# Antibody mutations against a four-helix bundle protein

The target is a four-helix bundle protein from Bacteroidota.

Target sequence: MEKIEFIKQFKNRTKKLSVDIILMYNTLKKTEATKVIGYQIIKSATSTAANYRASCISRSKKEFYSKISITVEEADETVFWLEILRDSELASRKIIDPLLKEAEEIVKVVSKARKNTSFD

Starting antibody Fv: VH: EVQLVQSGAEVKKPGESLKISCKGSGYTFTDYDIGWVRQMPGKGLEWMGDIYIGYNIKTYSEKFKVQVTISADKSISTAYLQWSSLKASDTAMYYCARTKLGRFIDQVIIMDYWGQGTLVTVSS VL: DIVMTQTPLSLSVTPGQPASISCRSSQSVVDNLGNTNLHWYLQKPGQSPQLLIYKVSNRFSGVPDRFSGSGSGTDFTLKISRVEAEDVGVYYCSQSDIDSATFGQGTKVEIK

Predicted structure:
Amino acid sequence: MEKIEFIKQFKNRTKKLSVDIILMYNTLKKTEATKVIGYQIIKSATSTAANYRASCISRSKKEFYSKISITVEEADETVFWLEILRDSELASRKIIDPLLKEAEEIVKVVSKARKNTSFD
Amino acid sequence: EVQLVQSGAEVKKPGESLKISCKGSGYTFTDYDIGWVRQMPGKGLEWMGDIYIGYNIKTYSEKFKVQVTISADKSISTAYLQWSSLKASDTAMYYCARTKLGRFIDQVIIMDYWGQGTLVTVSS
Amino acid sequence: DIVMTQTPLSLSVTPGQPASISCRSSQSVVDNLGNTNLHWYLQKPGQSPQLLIYKVSNRFSGVPDRFSGSGSGTDFTLKISRVEAEDVGVYYCSQSDIDSATFGQGTKVEIK
Repeated sequence: MEKIEFIKQFKNRTKKLSVDIILMYNTLKKTEATKVIGYQIIKSATSTAANYRASCISRSKKEFYSKISITVEEADETVFWLEILRDSELASRKIIDPLLKEAEEIVKVVSKARKNTSFD
Repeated sequence: EVQLVQSGAEVKKPGESLKISCKGSGYTFTDYDIGWVRQMPGKGLEWMGDIYIGYNIKTYSEKFKVQVTISADKSISTAYLQWSSLKASDTAMYYCARTKLGRFIDQVIIMDYWGQGTLVTVSS
Repeated sequence: DIVMTQTPLSLSVTPGQPASISCRSSQSVVDNLGNTNLHWYLQKPGQSPQLLIYKVSNRFSGVPDRFSGSGSGTDFTLKISRVEAEDVGVYYCSQSDIDSATFGQGTKVEIK
């Protein structure tokens, strides 16, 4: 797959995860716990998508590394909040497990992109 | 055409194991849940549990949680219901059913297509 | 646990006449998205159950328009405008969420 095509598809993939997480939040019973977790996970998922897009328009390897590093951190945080929802049983595993699998795959991809930009 | 074809009737003794099957066709098997419903002789319908095939997520009614195991083999589009040790009280008709939109977000259990049923008779 | 109560449990109908079956839930069956998750199934004699109506009033594919569902809150009704011989069987209401379903005890409909 060409690099340009991959970048376009991966931008859409991170955006889709963000939208799916917002839709998932709408299905949850609203309690103090789910509101706190919802705020955090929506923030981290949308930040993953936004920072990936920013990395794609970076002007240097250093700038790319900085943006992709934020992307890695936010993607991993999204994994964490999905695990919290699963383990607390605040959301159905039928909803969470597909999201968790996708978030983990996103972490793997952006981690590899960061690793491939190391300065040696 | 969506079809669910179940394994044939079984006559068993208490204490024996059993695994019955439900083969789906005419749709993308991994996109849907397969649920299991018990109907005791002369009685109504009881939802036992289901499996989300694509992610191997098994959900059980509390009543049946320790009595049966639900599984699937997606390579042959087949779901299973099994007992490790049958009781006479397990005598019933067992249906499999597909859940409408058996996927992610905004779905609930709506059983749109049903298998023909598997009669299980457990007697000493 | 949500209890689904059907009335009547048995119903004898003259062919061509209307029939009405009530279903009451012990608590709301409205989900967090505002969907009312109340469904109707028919089990004809010697057959598997079949879906008739989902989410209160939506007829499943192939279901004749003489079947209609209505209701809100905890009270729901299935109506058959003109009962035909092929409509005999046991009618079940059901409530569900993503991880569970329960059925009413059933209403047996027969022709007199």

All structures and binding effects described here are predicted by computation rather than measured in a laboratory.

## The heavy chain's third loop

Step 1 is H:F104P (H: and L: mark the antibody's heavy and light chains, each numbered sequentially; target residues have no prefix). In CDR-H3, H:F104 rests against D20, I95 and L99. Following this mutation, the antibody is predicted to bind more strongly, and the variant becomes the incumbent, the best design so far and the basis for further mutations. The proline makes no steady target contact here, and L:I98 loses its packing against S92, so the contacts do not explain the gain. Proline's restricted backbone may favor a useful loop shape.

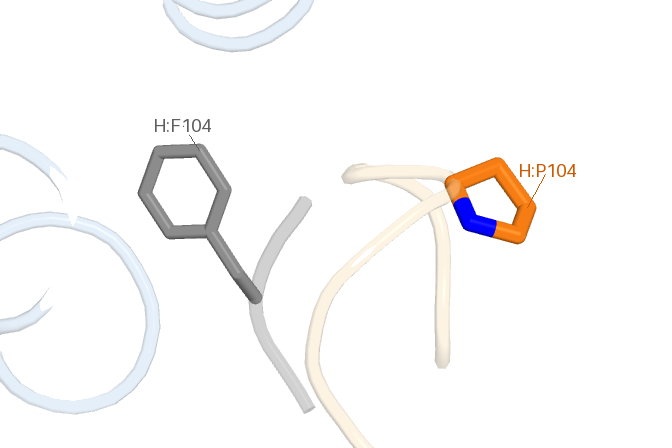
H:F104P with the old binder laid onto the new pose, old side chain gray and new orange; target residues, blue in close-ups, are too distant to appear. Only one of the repeated predictions is pictured each time, with dashes for its possible hydrogen bonds; a bond that most other predictions lack is treated as absent in the text.

## The loops around K94

Step 2, H:Y52N/H:Y55I/H:I57D, alters CDR-H2. H:Y52 lies against K94, H:Y55 against D97, P98 and K101, and H:I57 against R93, K94 and D97. With these mutations, predicted binding suffers greatly. The variant cannot be placed on the target with confidence. Removing two aromatic rings and putting an acid near D97 could each contribute, but their effects cannot be separated.

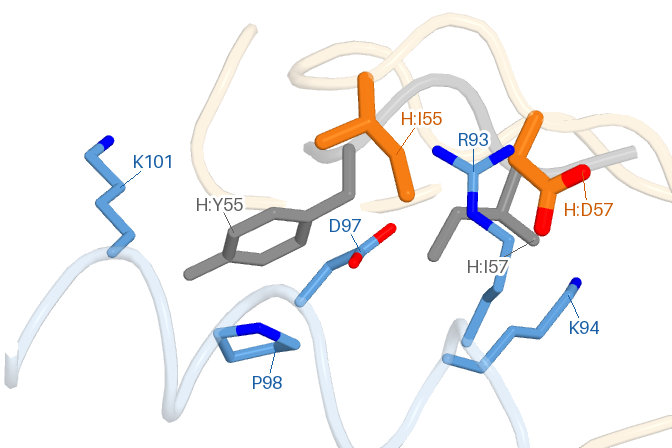
H:Y55I and H:I57D with target residues R93, K94, D97, P98 and K101.

Step 3 is H:I57V/L:L33Y/L:D99I. H:I57 touches R93, K94 and D97, while L:L33 touches N26 and T27. L:D99 hydrogen-bonds to S92 and, in this incumbent, forms a salt bridge with K94. Scoring the combination suggests much poorer binding. No reliable pose emerges. Isoleucine cannot replace the aspartate's polar interactions, and tyrosine may be too bulky beside N26 and T27.

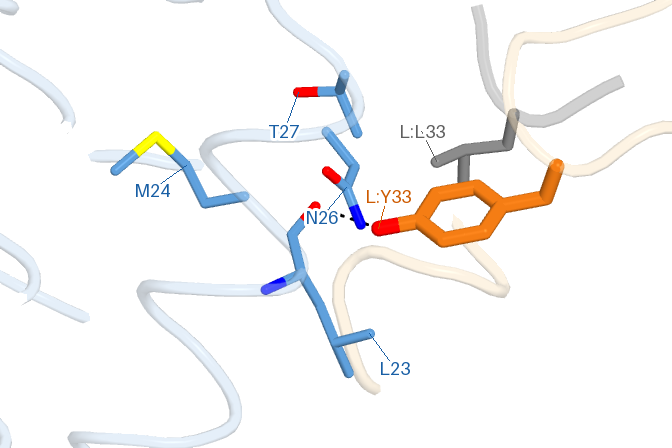
L:L33Y with target residues L23, M24, N26 and T27.

Step 4 is H:Y52V/H:I105V/L:D99E. H:Y52 packs against K94, H:I105 meets L23 and M24, and L:D99 engages S92 and K94. Following these mutations, the antibody is expected to bind far more weakly. Both valines keep their predecessors' partners, and H:V105 adds T27. L:E99 retains the hydrogen bond to S92 but loses the salt bridge, and the bridges from H:D33 to K94 and H:R103 to D20 also disappear. Together, the changes may shift the antibody enough to misalign its charges.

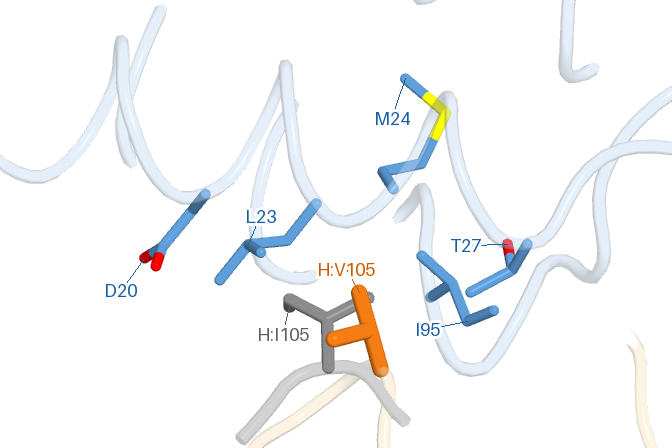
H:I105V with target residues D20, L23, M24, T27 and I95.

Step 5 is H:D33Q/H:I57K/H:R103V. H:D33 forms a salt bridge with K94, and H:I57 lies along R93, K94 and D97. H:R103 packs against K16 and D20, pairing with the acid while sitting near the lysine's like charge. For this trio, modelled binding suffers severely. The complex has no dependable pose. Plausible causes are the removal of two salt-bridging groups and the new positive charge beside R93 and K94.

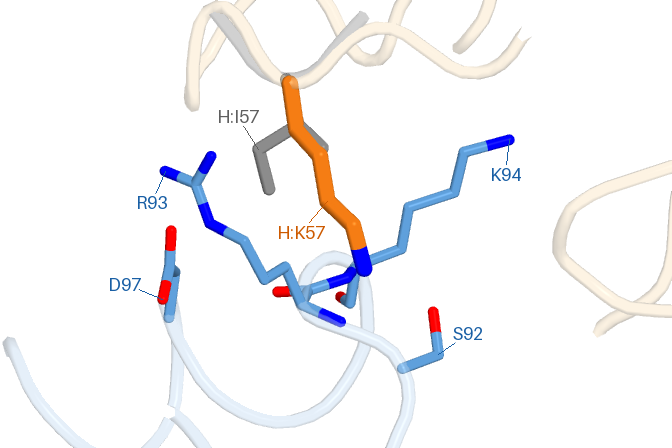
H:I57K, with the variant laid onto the earlier design's pose, beside target residues S92, R93, K94 and D97.

Step 6, H:D33V, changes only the CDR-H1 aspartate that pairs with K94. Scoring it suggests essentially unchanged binding, and the incumbent stays. Valine only grazes the lysine, so this salt bridge appears dispensable, perhaps because other acids, including H:D50, lie near K94. Loss of this bridge alone is therefore unlikely to explain steps 4 and 5.

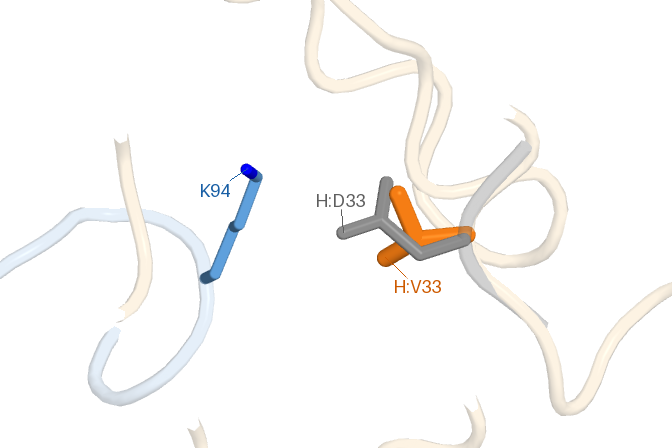
H:D33V with target residue K94.

## The heavy chain's second and third loops

Step 7 is H:I57V/H:I105N/H:Q107M. H:I57 contacts R93, K94 and D97, H:I105 contacts L23 and M24, and H:Q107 has no consistent target partner. Following these mutations, the antibody is predicted to bind more strongly, and all three pass into the new incumbent.

H:V57 keeps the same partners, H:N105 keeps only L23, and H:M107 now packs against K94 and I95. Elsewhere, H:R103 gains L23, L:I98 regains S92, and H:Y55 loses D97. Methionine's flexible, nonpolar side chain suits I95 and the hydrocarbon stem of K94. That is a plausible source of the gain, although no variant isolates it.

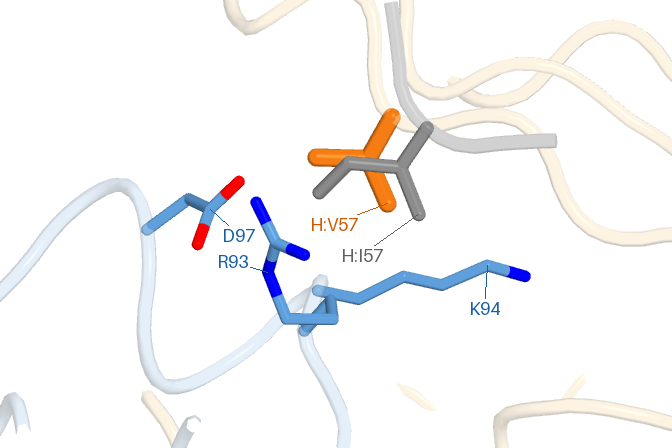
H:I57V with target residues R93, K94 and D97.

Step 8, H:Y55R, replaces the ring lying against P98 and K101. With this mutation, computed binding suffers. Arginine still touches P98, but it brings a positive charge close to K101. Repulsion and the loss of aromatic packing probably account for the decline.

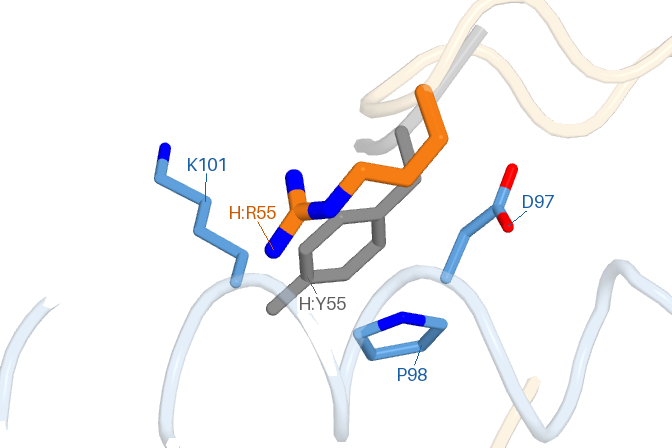
H:Y55R with target residues D97, P98 and K101.

Step 9 is H:Y52D/H:I53P/H:V57I. H:Y52 now covers K94 and P98, H:I53 has no lasting target contact, and H:V57 meets R93, K94 and D97. Scoring this set suggests poorer binding. H:I57 keeps the valine's partners, while neither H:D52 nor H:P53 holds a contact. An acid placed near a lysine thus need not form a salt bridge. The missing ring may be responsible, though proline could also distort the loop.

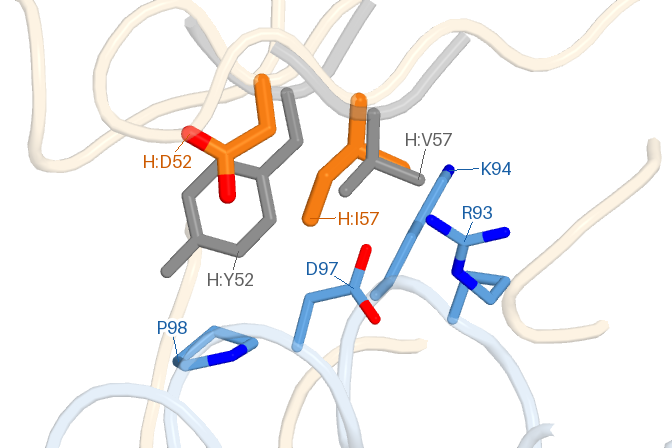
H:V57I and H:Y52D with target residues R93, K94, D97 and P98.

Step 10 is H:P104H. In the present incumbent, the proline nestles among D20, L23, M24, I95 and L99. Following this mutation, the antibody is expected to bind far more weakly. Histidine retains only L23. Its larger, polar ring seems poorly suited to this mostly hydrophobic patch between two helices.

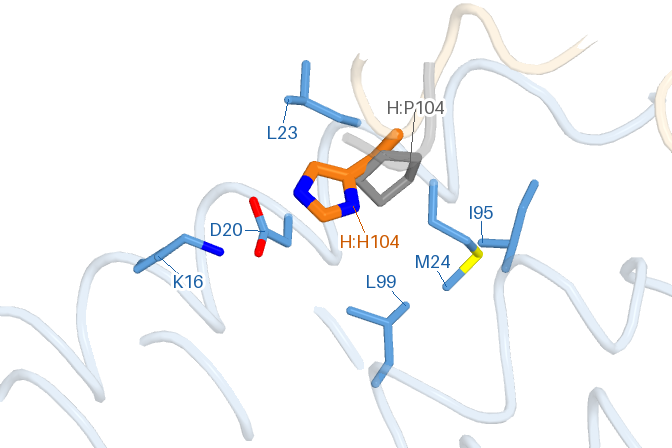
H:P104H with target residues K16, D20, L23, M24, I95 and L99.

Step 11, H:Y55F, removes the hydroxyl from the tyrosine that touches P98 and K101. Predicted binding is largely unaffected, and the incumbent keeps tyrosine. Phenylalanine preserves both contacts and adds D97. Taken with step 8, this suggests that an uncharged ring serves the position and the hydroxyl contributes little.

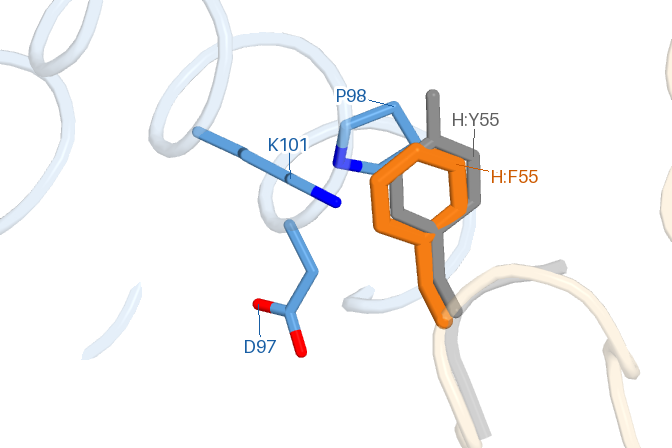
H:Y55F with target residues D97, P98 and K101.

## Both chains around K94 and I95

Step 12 is L:I98V, in CDR-L3. The isoleucine packs against S92, K94 and I95, with a backbone hydrogen bond to K94. Scoring the mutation suggests about the same binding, and it is not adopted. Valine preserves all these interactions, probably because it is similarly branched and a backbone bond does not need the extra carbon.

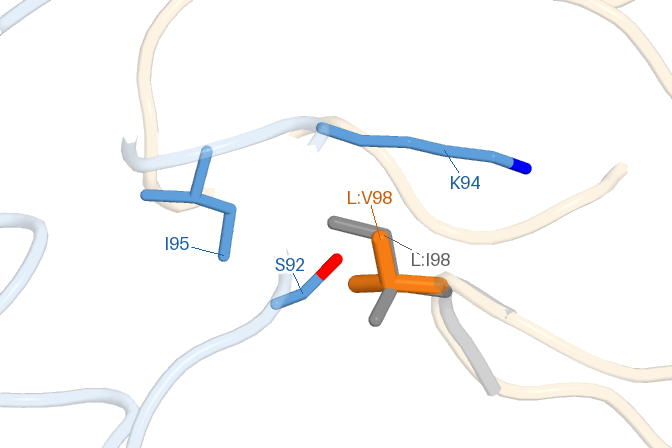
L:I98V with target residues S92, K94 and I95.

Step 13, H:P104F, restores the starting residue where proline touches D20, L23, M24, I95 and L99. Following this reversion, the antibody is predicted to bind more weakly. Phenylalanine reaches D20, I95 and L99 but misses L23 and M24. In agreement with steps 1 and 10, proline's compact shape or backbone constraint appears to offer something that a larger ring, even a hydrophobic one, cannot. H:D33 gains packing against K94, evidently without making up the difference.

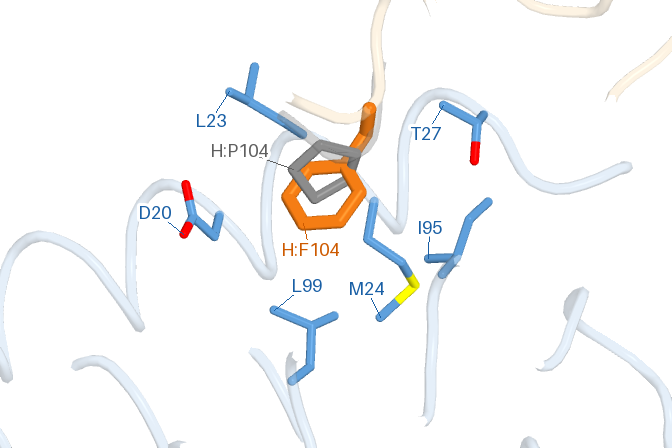
H:P104F with target residues D20, L23, M24, T27, I95 and L99.

Step 14 is H:D33A/H:V57I/L:I98V. H:D33 pairs with K94, H:V57 touches R93, K94 and D97, and L:I98 touches S92, K94 and I95. For this combination, modelled binding is about the same, and the incumbent stands. Alanine gives up the salt bridge and H:P104 loses I95, while the other two mutated positions keep their contacts. Unless opposing effects cancel, isoleucine and valine are nearly interchangeable at H:57.

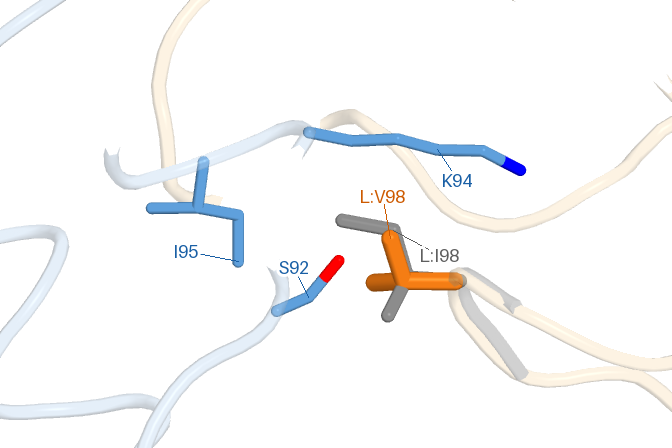
L:I98V, as part of step 14, with target residues S92, K94 and I95.

Step 15, H:D33A/H:N105H/L:I98V, again changes the aspartate and isoleucine that meet K94, along with the asparagine that touches L23. Scoring these mutations suggests little change in binding, so none is carried forward. Alanine has no steady partner, valine preserves the isoleucine's interactions, and histidine still touches L23. Every residue tried at H:105 reaches L23, which suggests that this contact demands no particular chemistry.

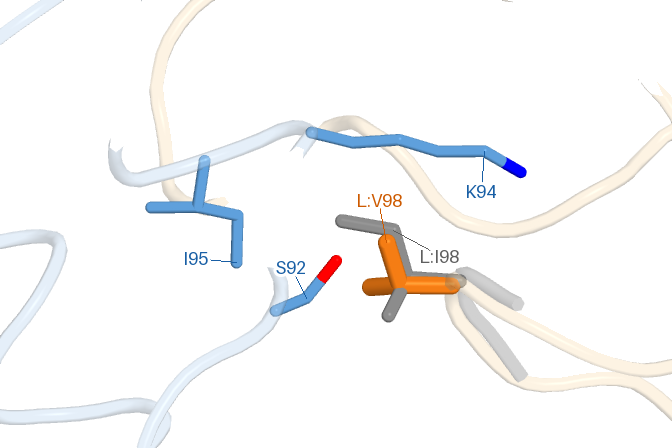
L:I98V, as part of step 15, with target residues S92, K94 and I95.

Step 16 is H:D50E/H:I109Y/L:D99Y. H:D50 forms a salt bridge with K94, H:I109 only brushes that lysine, and L:D99 hydrogen-bonds to S92. With these mutations, predicted binding suffers greatly. No trustworthy pose is found. A longer acid and two bulky rings may overcrowd the space around K94, but no single mutation can be blamed.

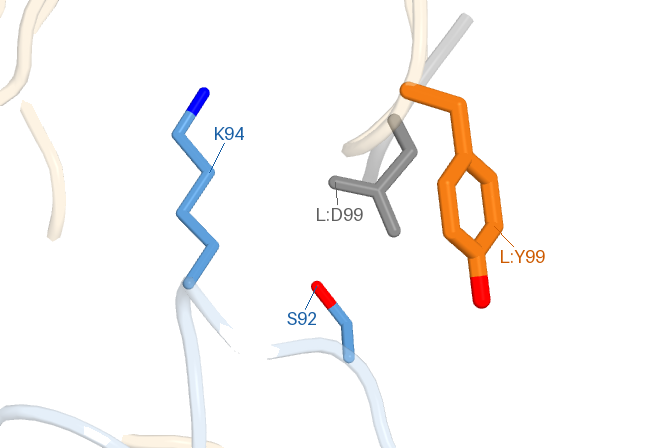
L:D99Y with target residues S92 and K94.

## The whole interface

The best design overall is the incumbent from step 7, which carries H:I57V/H:F104P/H:I105N/H:Q107M. Its interface is modelled with confidence, and its predicted binding is far better than that of the starting antibody.

Final antibody Fv: VH: EVQLVQSGAEVKKPGESLKISCKGSGYTFTDYDIGWVRQMPGKGLEWMGDIYIGYNVKTYSEKFKVQVTISADKSISTAYLQWSSLKASDTAMYYCARTKLGRPNDMVIIMDYWGQGTLVTVSS VL: DIVMTQTPLSLSVTPGQPASISCRSSQSVVDNLGNTNLHWYLQKPGQSPQLLIYKVSNRFSGVPDRFSGSGSGTDFTLKISRVEAEDVGVYYCSQSDIDSATFGQGTKVEIK

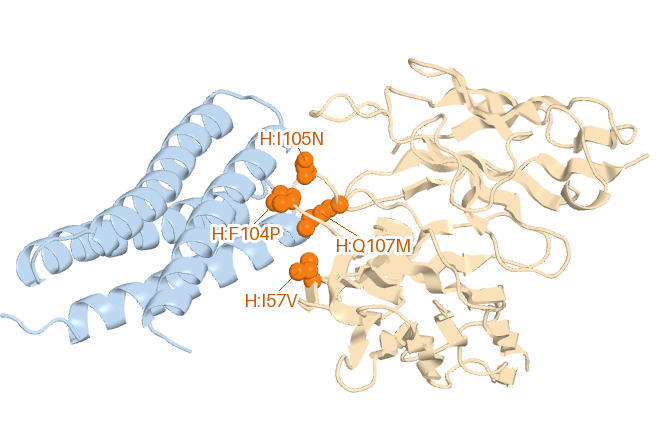
The final complex, with the target pale blue, the antibody pale orange and the side chains that differ from the start as orange spheres.

The predictions favor a binder that surrounds K94 with both charge and packing. H:D50 and H:D33 supply salt bridges, although H:33 also accepts a small nonpolar residue. Packing comes from an aromatic ring at H:52, valine or isoleucine at H:57 and L:98, and methionine at H:107. Nearby, L:D99 hydrogen-bonds to S92. The case for keeping H:D50, H:Y52, H:M107 and L:D99 rests on their contacts and on combined mutations only.

On the hydrophobic patch formed by L23, M24, I95 and L99, the predictions favor proline at H:104, while H:105 appears more permissive. Tyrosine or phenylalanine at H:55 covers P98 and K101. H:R103 pairs with D20, L:N32 hydrogen-bonds to the backbone of T27, and L:L33 rests against N26 and T27.

The clearest things to avoid are histidine or phenylalanine at H:104 and arginine at H:55, beside K101. With less certainty, the predictions also disfavor stripping CDR-H2 of its aromatic rings, placing a charge at H:57, and crowding K94 with bulkier side chains at H:50, H:109 and L:99.